A site that mixes exposed nonpolar side chains with charged ones poses a double chemical problem: a binder has to cover the greasy surface without stranding a charge away from water or a partner. Such a site, formed mostly by loops, lies on an acyltransferase from the Terrabacteria group, and here it was the target of a nanobody. All structures and binding effects described below were predicted by computation, and none was measured.

The target sequence, possibly one domain of the enzyme, was: MTIGRGDVWVPEPESPLGGFIIEDDVIICAGAKIVCARGFLTVGKGAVIGANAVVTKSVPAGEIWAGCPARKIGTR

The starting nanobody was: QVQLQESGGGLVQPGGSLRLSCAASGDVSDLLALGWYRQSPGKQRELVATIFFNGETDHVYSVKGRFTISRENAKNAWYLQMNSLKPEDTGVYYCHALFEDDEESWGQGTQVTVSS

Numbering is sequential along each chain and follows no antibody scheme. In the starting model, the binder's Leu32, Phe52 and Phe53 covered a target patch that included Trp9, Pro11, Val35 and Ala37, while acidic binder residues paired with the target's Lys33, Arg38, Lys57 and Arg71. Every mutation was made in the binder, and each variant was compared with the parent sequence, meaning the best design up to that point.

Mutating alanine 33 to leucine, in CDR1, was computed to be favorable. The alanine had made no lasting contact, whereas the leucine reached the target's Cys68, probably covering surface that a methyl group could not. The binder's Phe52 also gained packing against target Pro11, although its Asp58 stopped packing against target Lys33. Leu33 was carried forward.

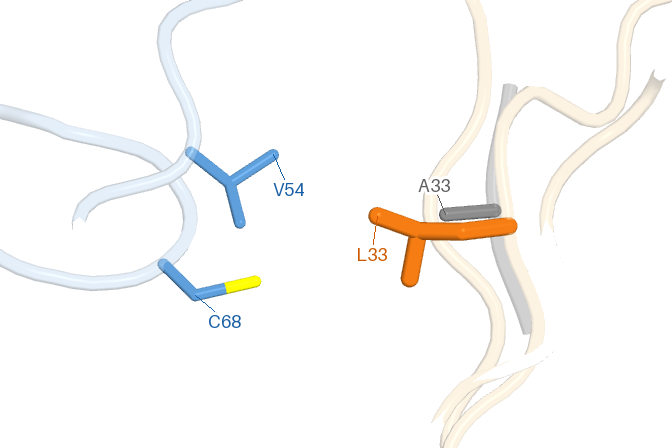
Alanine 33 to leucine, with the old side chain in gray, the new one in orange, and target Val54 and Cys68 in blue. Each close-up shows one of several predicted models, with close polar atoms joined by dashes; the text goes by what most predictions agree on, which may be fewer bonds.

In CDR2, glutamate 56 to aspartate was computed to be neutral. The glutamate had no persistent contact in this parent's model, and the shorter acid lay against the target's Trp9. That contact brought no evident advantage, so the parent sequence stayed unchanged.

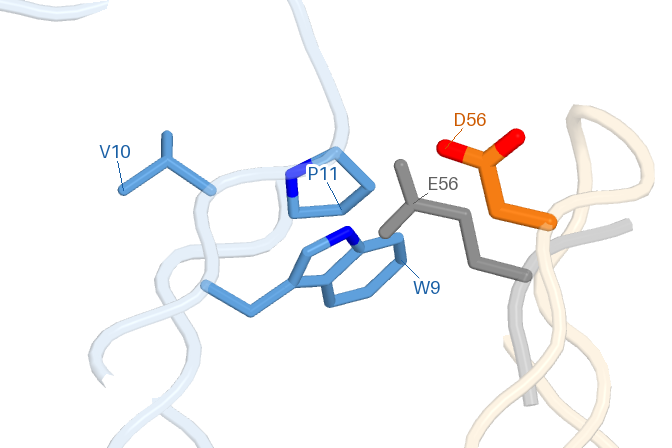
Glutamate 56 to aspartate, beside target Trp9, Val10 and Pro11.

A variant combining phenylalanine 53 to arginine and asparagine 54 to aspartate in CDR2 with leucine 98 to phenylalanine in CDR3 was expected to hurt greatly. Phe53 had nestled between the target's Pro11, Glu12 and Glu14 on one side and Val35, Cys36 and Ala37 on the other; Asn54 had touched target Pro11, and Leu98 target Pro69. The variant could not be placed reliably. New charges near nonpolar surface may have been costly, but no single mutation could be blamed.

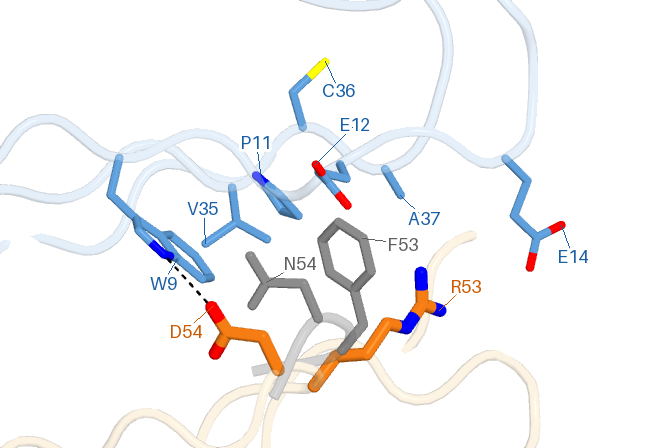
Phenylalanine 53 to arginine and asparagine 54 to aspartate, near target Pro11, Glu14 and Val35.

Serine 29 to leucine in CDR1, with phenylalanine 53 to leucine and asparagine 54 to aspartate, was computed to be strongly unfavorable. Ser29 had only grazed the target's Arg38, so disruption of the CDR2 packing around target Pro11 seemed the likelier cause, though no dependable complex emerged to confirm it.

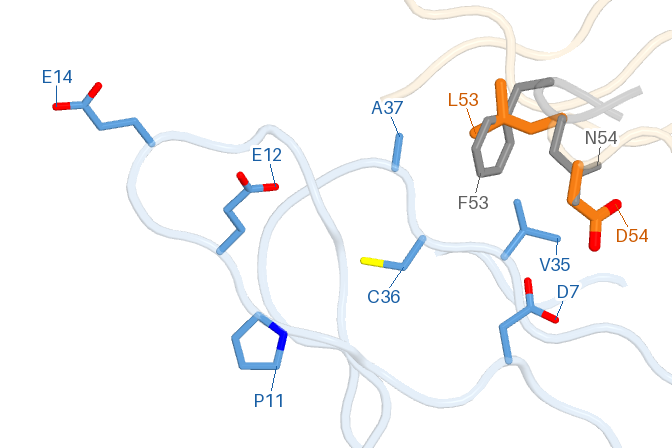
Phenylalanine 53 to leucine and asparagine 54 to aspartate, near target Pro11, Val35 and Ala37.

Together, serine 29 to alanine, leucine 32 to phenylalanine and phenylalanine 52 to tyrosine were expected to hurt. Leu32 in CDR1 had rested on the target's Val35 and Thr56, and Phe52 in CDR2 on its Pro11, Lys33 and Val35. Larger groups may have crowded that shared valine, but the variant's binding geometry was uncertain.

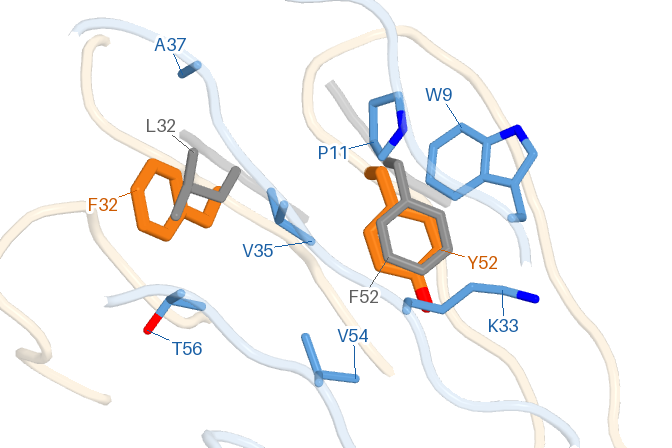
Phenylalanine 52 to tyrosine and leucine 32 to phenylalanine, with target Lys33, Val35 and Thr56.

The combination of leucine 33 to phenylalanine, phenylalanine 53 to serine and asparagine 54 to aspartate was computed to be highly unfavorable. It altered the residue touching the target's Cys68 and left a small polar group in place of the ring between target Pro11 and Val35. No convincing complex was found, and the contributions could not be separated.

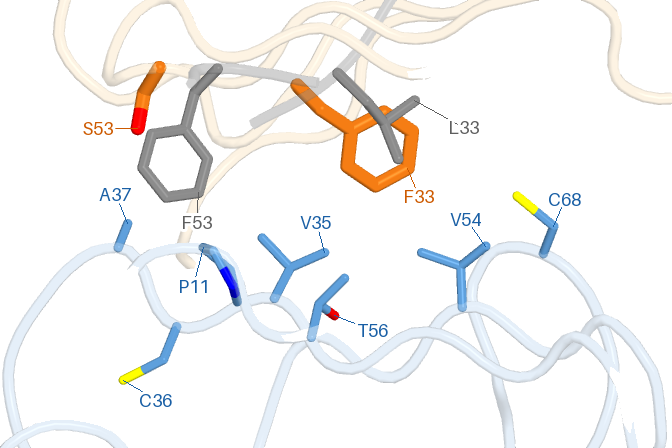
Phenylalanine 53 to serine and leucine 33 to phenylalanine, with target Pro11, Val35 and Cys68.

Changing leucine 31 to phenylalanine, in CDR1, was expected to help. The leucine had lacked a stable contact, and the ring merely brushed the target's Arg38, so the benefit was probably indirect, perhaps a resettling of the loop. Binder Asp30 gained a backbone hydrogen bond with target Arg38, binder Leu33 reached target Thr56, and the framework's Tyr37 formed a hydrogen bond to the backbone of target Cys68. In exchange, binder Leu32 lost its packing and binder Asp102 its hydrogen bond to target Thr56. Phe31 joined the parent sequence.

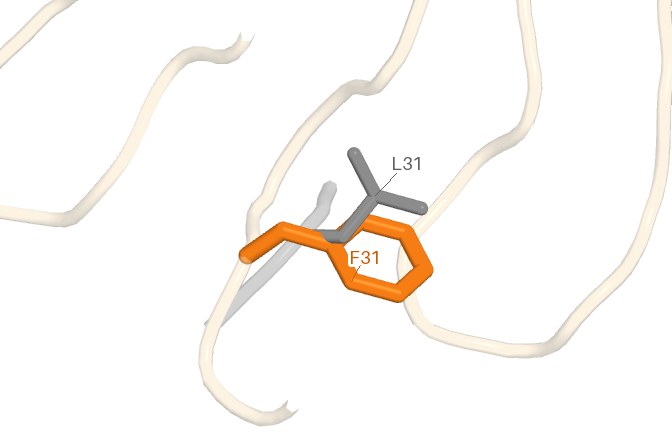
Leucine 31 to phenylalanine, with no target residue near enough to be drawn.

A variant carrying valine 28 to threonine, aspartate 58 to asparagine and glutamate 100 to aspartate, one in each CDR, was computed to be favorable. Position 28 stayed clear of the target, and position 58 traded a salt bridge with target Lys33 for a glancing touch. The shorter Asp100 kept both its packing and its salt bridge with target Arg38. Elsewhere, binder Phe31 gained a backbone hydrogen bond with that arginine and binder Glu104 a salt bridge with target Arg71, while a hydrogen bond from binder Glu56 to target Trp9, seen only in some models, was lost. The credit could not be divided, and all three mutations were carried forward.

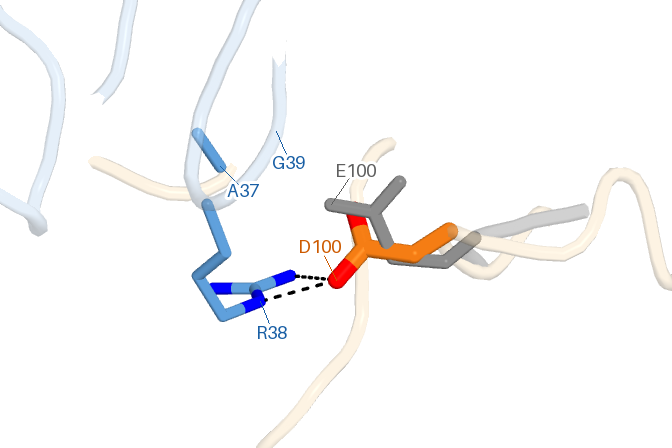
Glutamate 100 to aspartate, beside target Ala37, Arg38 and Gly39.

Phenylalanine 31 to tryptophan, leucine 98 to phenylalanine and glutamate 104 to tyrosine were jointly expected to hurt severely. In the parent sequence these positions had engaged the target's Arg38, its Thr56 and Pro69, and its Arg71, respectively. Added bulk and the removal of a salt-bridging acid in CDR3 were both plausible causes, but the variant had no trustworthy placement.

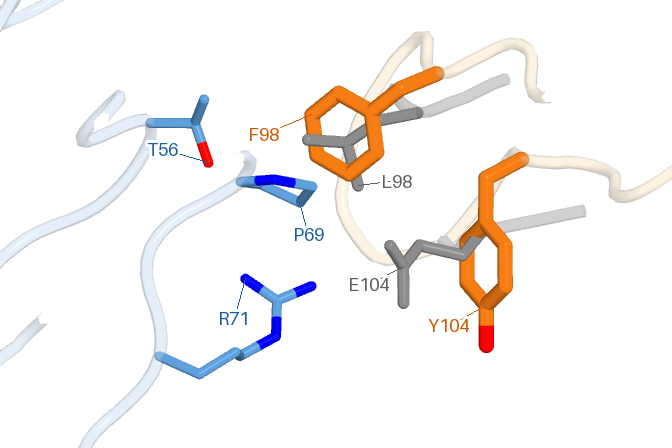
Leucine 98 to phenylalanine and glutamate 104 to tyrosine, with target Thr56, Pro69 and Arg71.

On its own, phenylalanine 53 to leucine was computed to be strongly unfavorable. The ring had spanned the target from Pro11 through Glu14 and from Val35 through Ala37. Leucine kept the target's Pro11, Val35 and Ala37 and touched its Trp9, but let go of the rest, and the CDR1 backbone hydrogen bonds with target Arg38 disappeared. Hydrophobicity alone was apparently insufficient without the ring's size and flat shape.

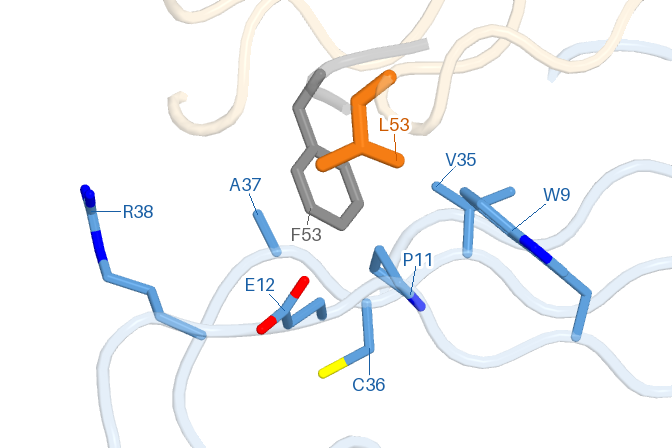
Phenylalanine 53 to leucine, among target Trp9, Pro11, Val35 and Ala37.

Leucine 33 to phenylalanine, also made alone, was expected to hurt greatly. The leucine by then lay against the target's Val54, Thr56 and Pro69, and the ring kept these neighbors while adding Cys68. However, binder Leu32 lost its packing with target Ala37, and binder Asp100 with target Arg38. An oversized side chain may have gained contact locally while displacing its neighbors.

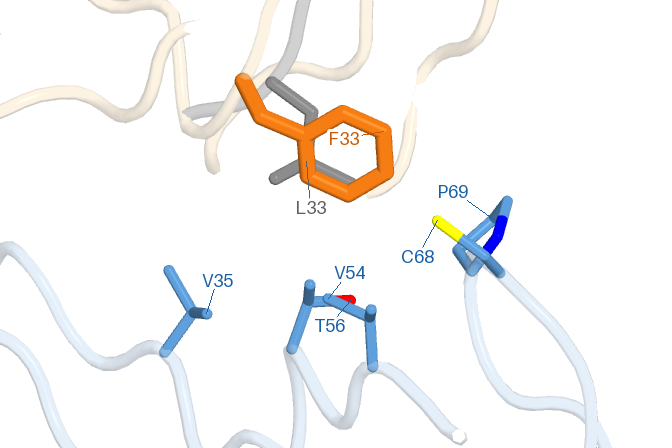
Leucine 33 to phenylalanine, among target Val54, Thr56, Cys68 and Pro69.

The mutation of phenylalanine 53 to aspartate was computed to be very unfavorable. The ring's broad packing gave way to a complex that could not be modelled with confidence. A carboxylate is costly to strip of water, and here it would probably have faced nonpolar surface as well as repulsion from the target's Glu12 and Glu14.

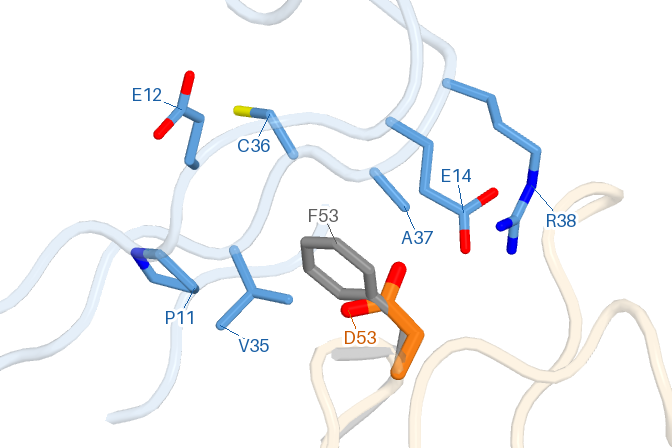
Phenylalanine 53 to aspartate, with the variant laid onto the earlier design's pose, near target Glu12, Glu14 and Val35.

Combining leucine 32 to glutamine, phenylalanine 53 to leucine and glutamate 56 to methionine was expected to hurt badly. In this parent sequence, Leu32 had covered target Val35, Ala37 and Thr56, and Glu56 had leaned on target Trp9. The new contacts were unresolved. Since Leu53 alone had been damaging, little could be learned about its companions.

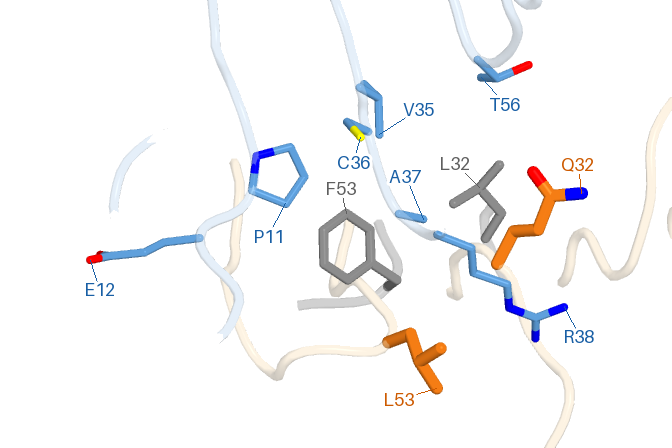
Phenylalanine 53 to leucine and leucine 32 to glutamine, with target Pro11, Val35, Ala37 and Thr56.

A variant with phenylalanine 31 to tryptophan, phenylalanine 52 to valine and phenylalanine 53 to glycine was computed to be deeply unfavorable. Phe52 had contacted the target's Trp9, Lys33, Val35 and Val54, next to the surface covered by binder Phe53. Removing both rings presumably hollowed out the interface, and no reliable binding arrangement remained.

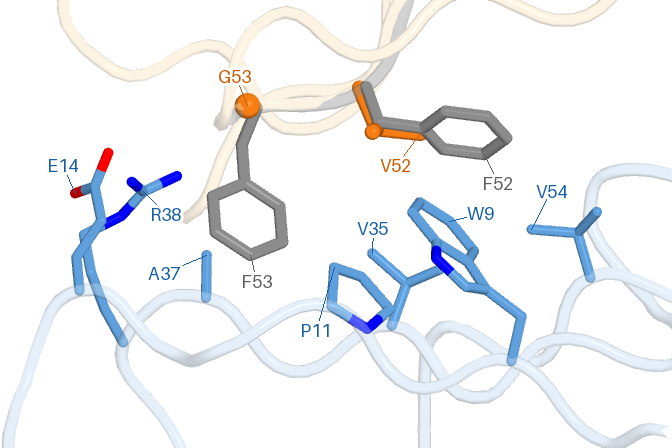
Phenylalanine 53 to glycine and phenylalanine 52 to valine, with the variant laid onto the earlier design's pose, near target Trp9, Pro11 and Val35.

In CDR3, glutamate 104 to leucine was expected to hurt greatly. A salt bridge with the target's Arg71 was replaced by a faint touch on its Cys68. Binder residues 31, 32 and 33 also lost contacts with target Arg38, Ala37 and Thr56, respectively, suggesting that the charge pair had helped orient the whole nanobody.

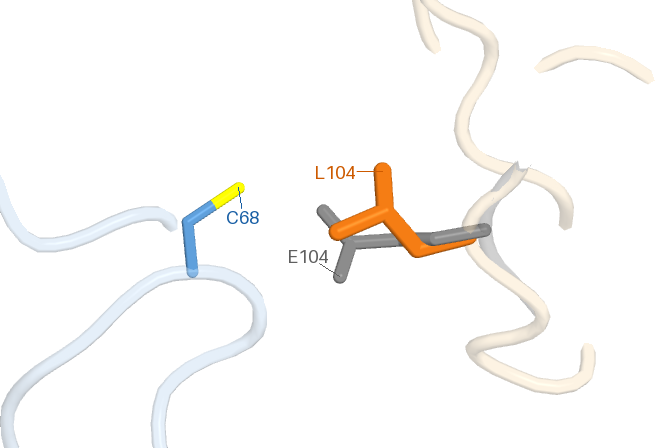
Glutamate 104 to leucine, with the old binder laid onto the new pose, beside target Cys68.

Phenylalanine 53 to tyrosine was computed to be strongly unfavorable. The tyrosine formed hydrogen bonds to the backbone of the target's Pro11 and Glu12 but no longer packed against its Pro13 or Cys36, and binder Leu32 lost target Ala37. Accommodating the hydroxyl probably shifted the ring, at a cost the new bonds did not repay.

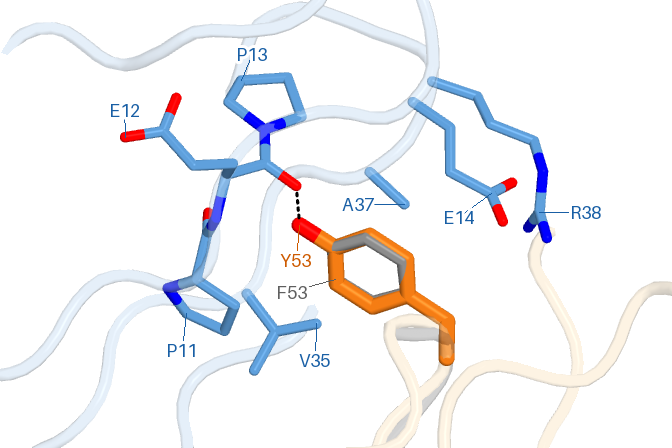
Phenylalanine 53 to tyrosine, among target Pro11, Glu12, Pro13 and Val35.

Threonine 50 to methionine and phenylalanine 52 to leucine in CDR2, together with leucine 98 to tyrosine, were expected to hurt. Thr50 had scarcely reached target Cys68, whereas Met50 lay against target Lys33 and Val54, and Tyr98 kept the leucine's packing while adding a hydrogen bond to target Thr56. Leu52, however, only skimmed the target's Trp9, Lys33 and Val35, and the binder's Leu32, Phe53 and Asp100 each lost some packing. These losses may have outweighed the gains, though no mutation was tested separately.

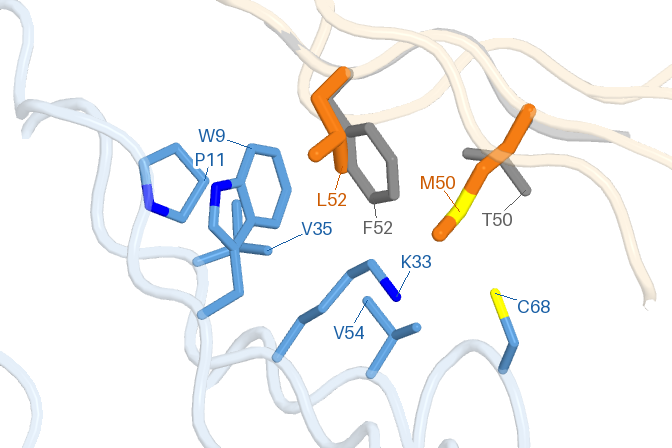
Phenylalanine 52 to leucine and threonine 50 to methionine, with target Trp9, Lys33, Val35 and Val54.

Made singly, phenylalanine 31 to tryptophan was computed to be highly unfavorable. The backbone hydrogen bond with the target's Arg38 survived, and binder Asn54 gained contact with target Pro11, while binder Leu33 came away from target Val54 and Thr56. The larger ring may have moved CDR1, but the contacts did not fully explain so large an effect.

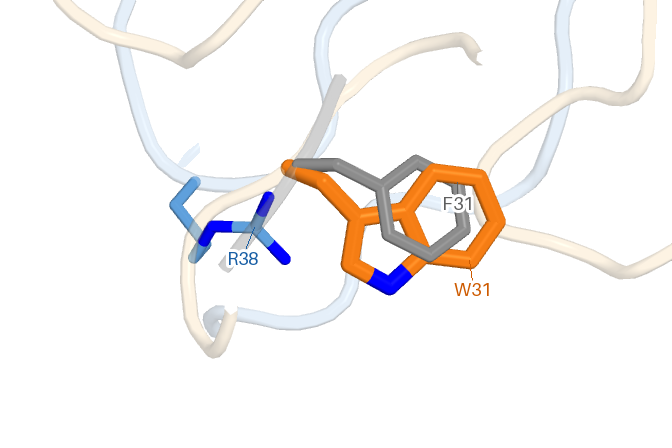
Phenylalanine 31 to tryptophan, beside target Arg38.

The best design overall carried Thr28, Phe31, Leu33, Asn58 and Asp100. It was computed to be far more favorable than the start, with moderate confidence in its predicted interface.

Its sequence was: QVQLQESGGGLVQPGGSLRLSCAASGDTSDFLLLGWYRQSPGKQRELVATIFFNGETNHVYSVKGRFTISRENAKNAWYLQMNSLKPEDTGVYYCHALFDDDEESWGQGTQVTVSS

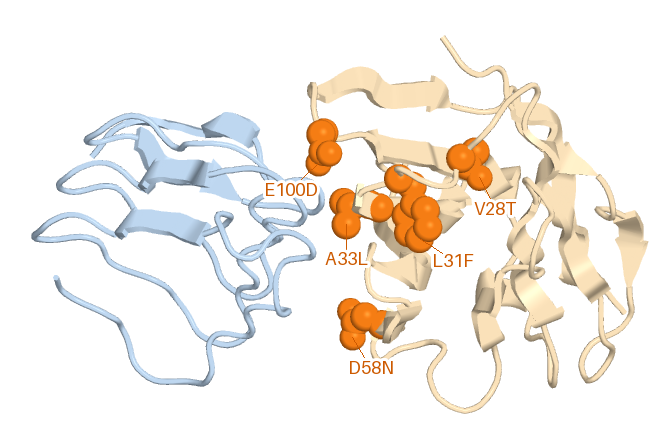
The final complex, with the target in pale blue, the binder in pale orange, and side chains that differ from the start as orange spheres.

For this target, the predictions favored a closely fitted nonpolar center bordered by acids. Binder position 53 called for phenylalanine between the target's Pro11 to Glu14 and Val35 to Ala37 segments, where leucine, aspartate and tyrosine each fared much worse. Position 33 favored leucine over both alanine and phenylalanine against target Val54, Thr56 and Pro69. Position 31 favored phenylalanine over leucine and tryptophan, perhaps because it set the CDR1 backbone against target Arg38. The binder's Leu32, Phe52 and Leu98 completed the center, although they were only ever changed in combination.

At the rim, the models favored the binder's Asp100 facing target Arg38, its Asp102 facing target Lys57 and Arg71, and its Glu104 facing target Arg71, with only the last tested alone. An acid at binder position 58 appeared dispensable, and either acid served at 56. The predictions argued against shrinking the central rings or making them more polar, enlarging the side chains at 31 and 33 any further, and removing the charge at 104.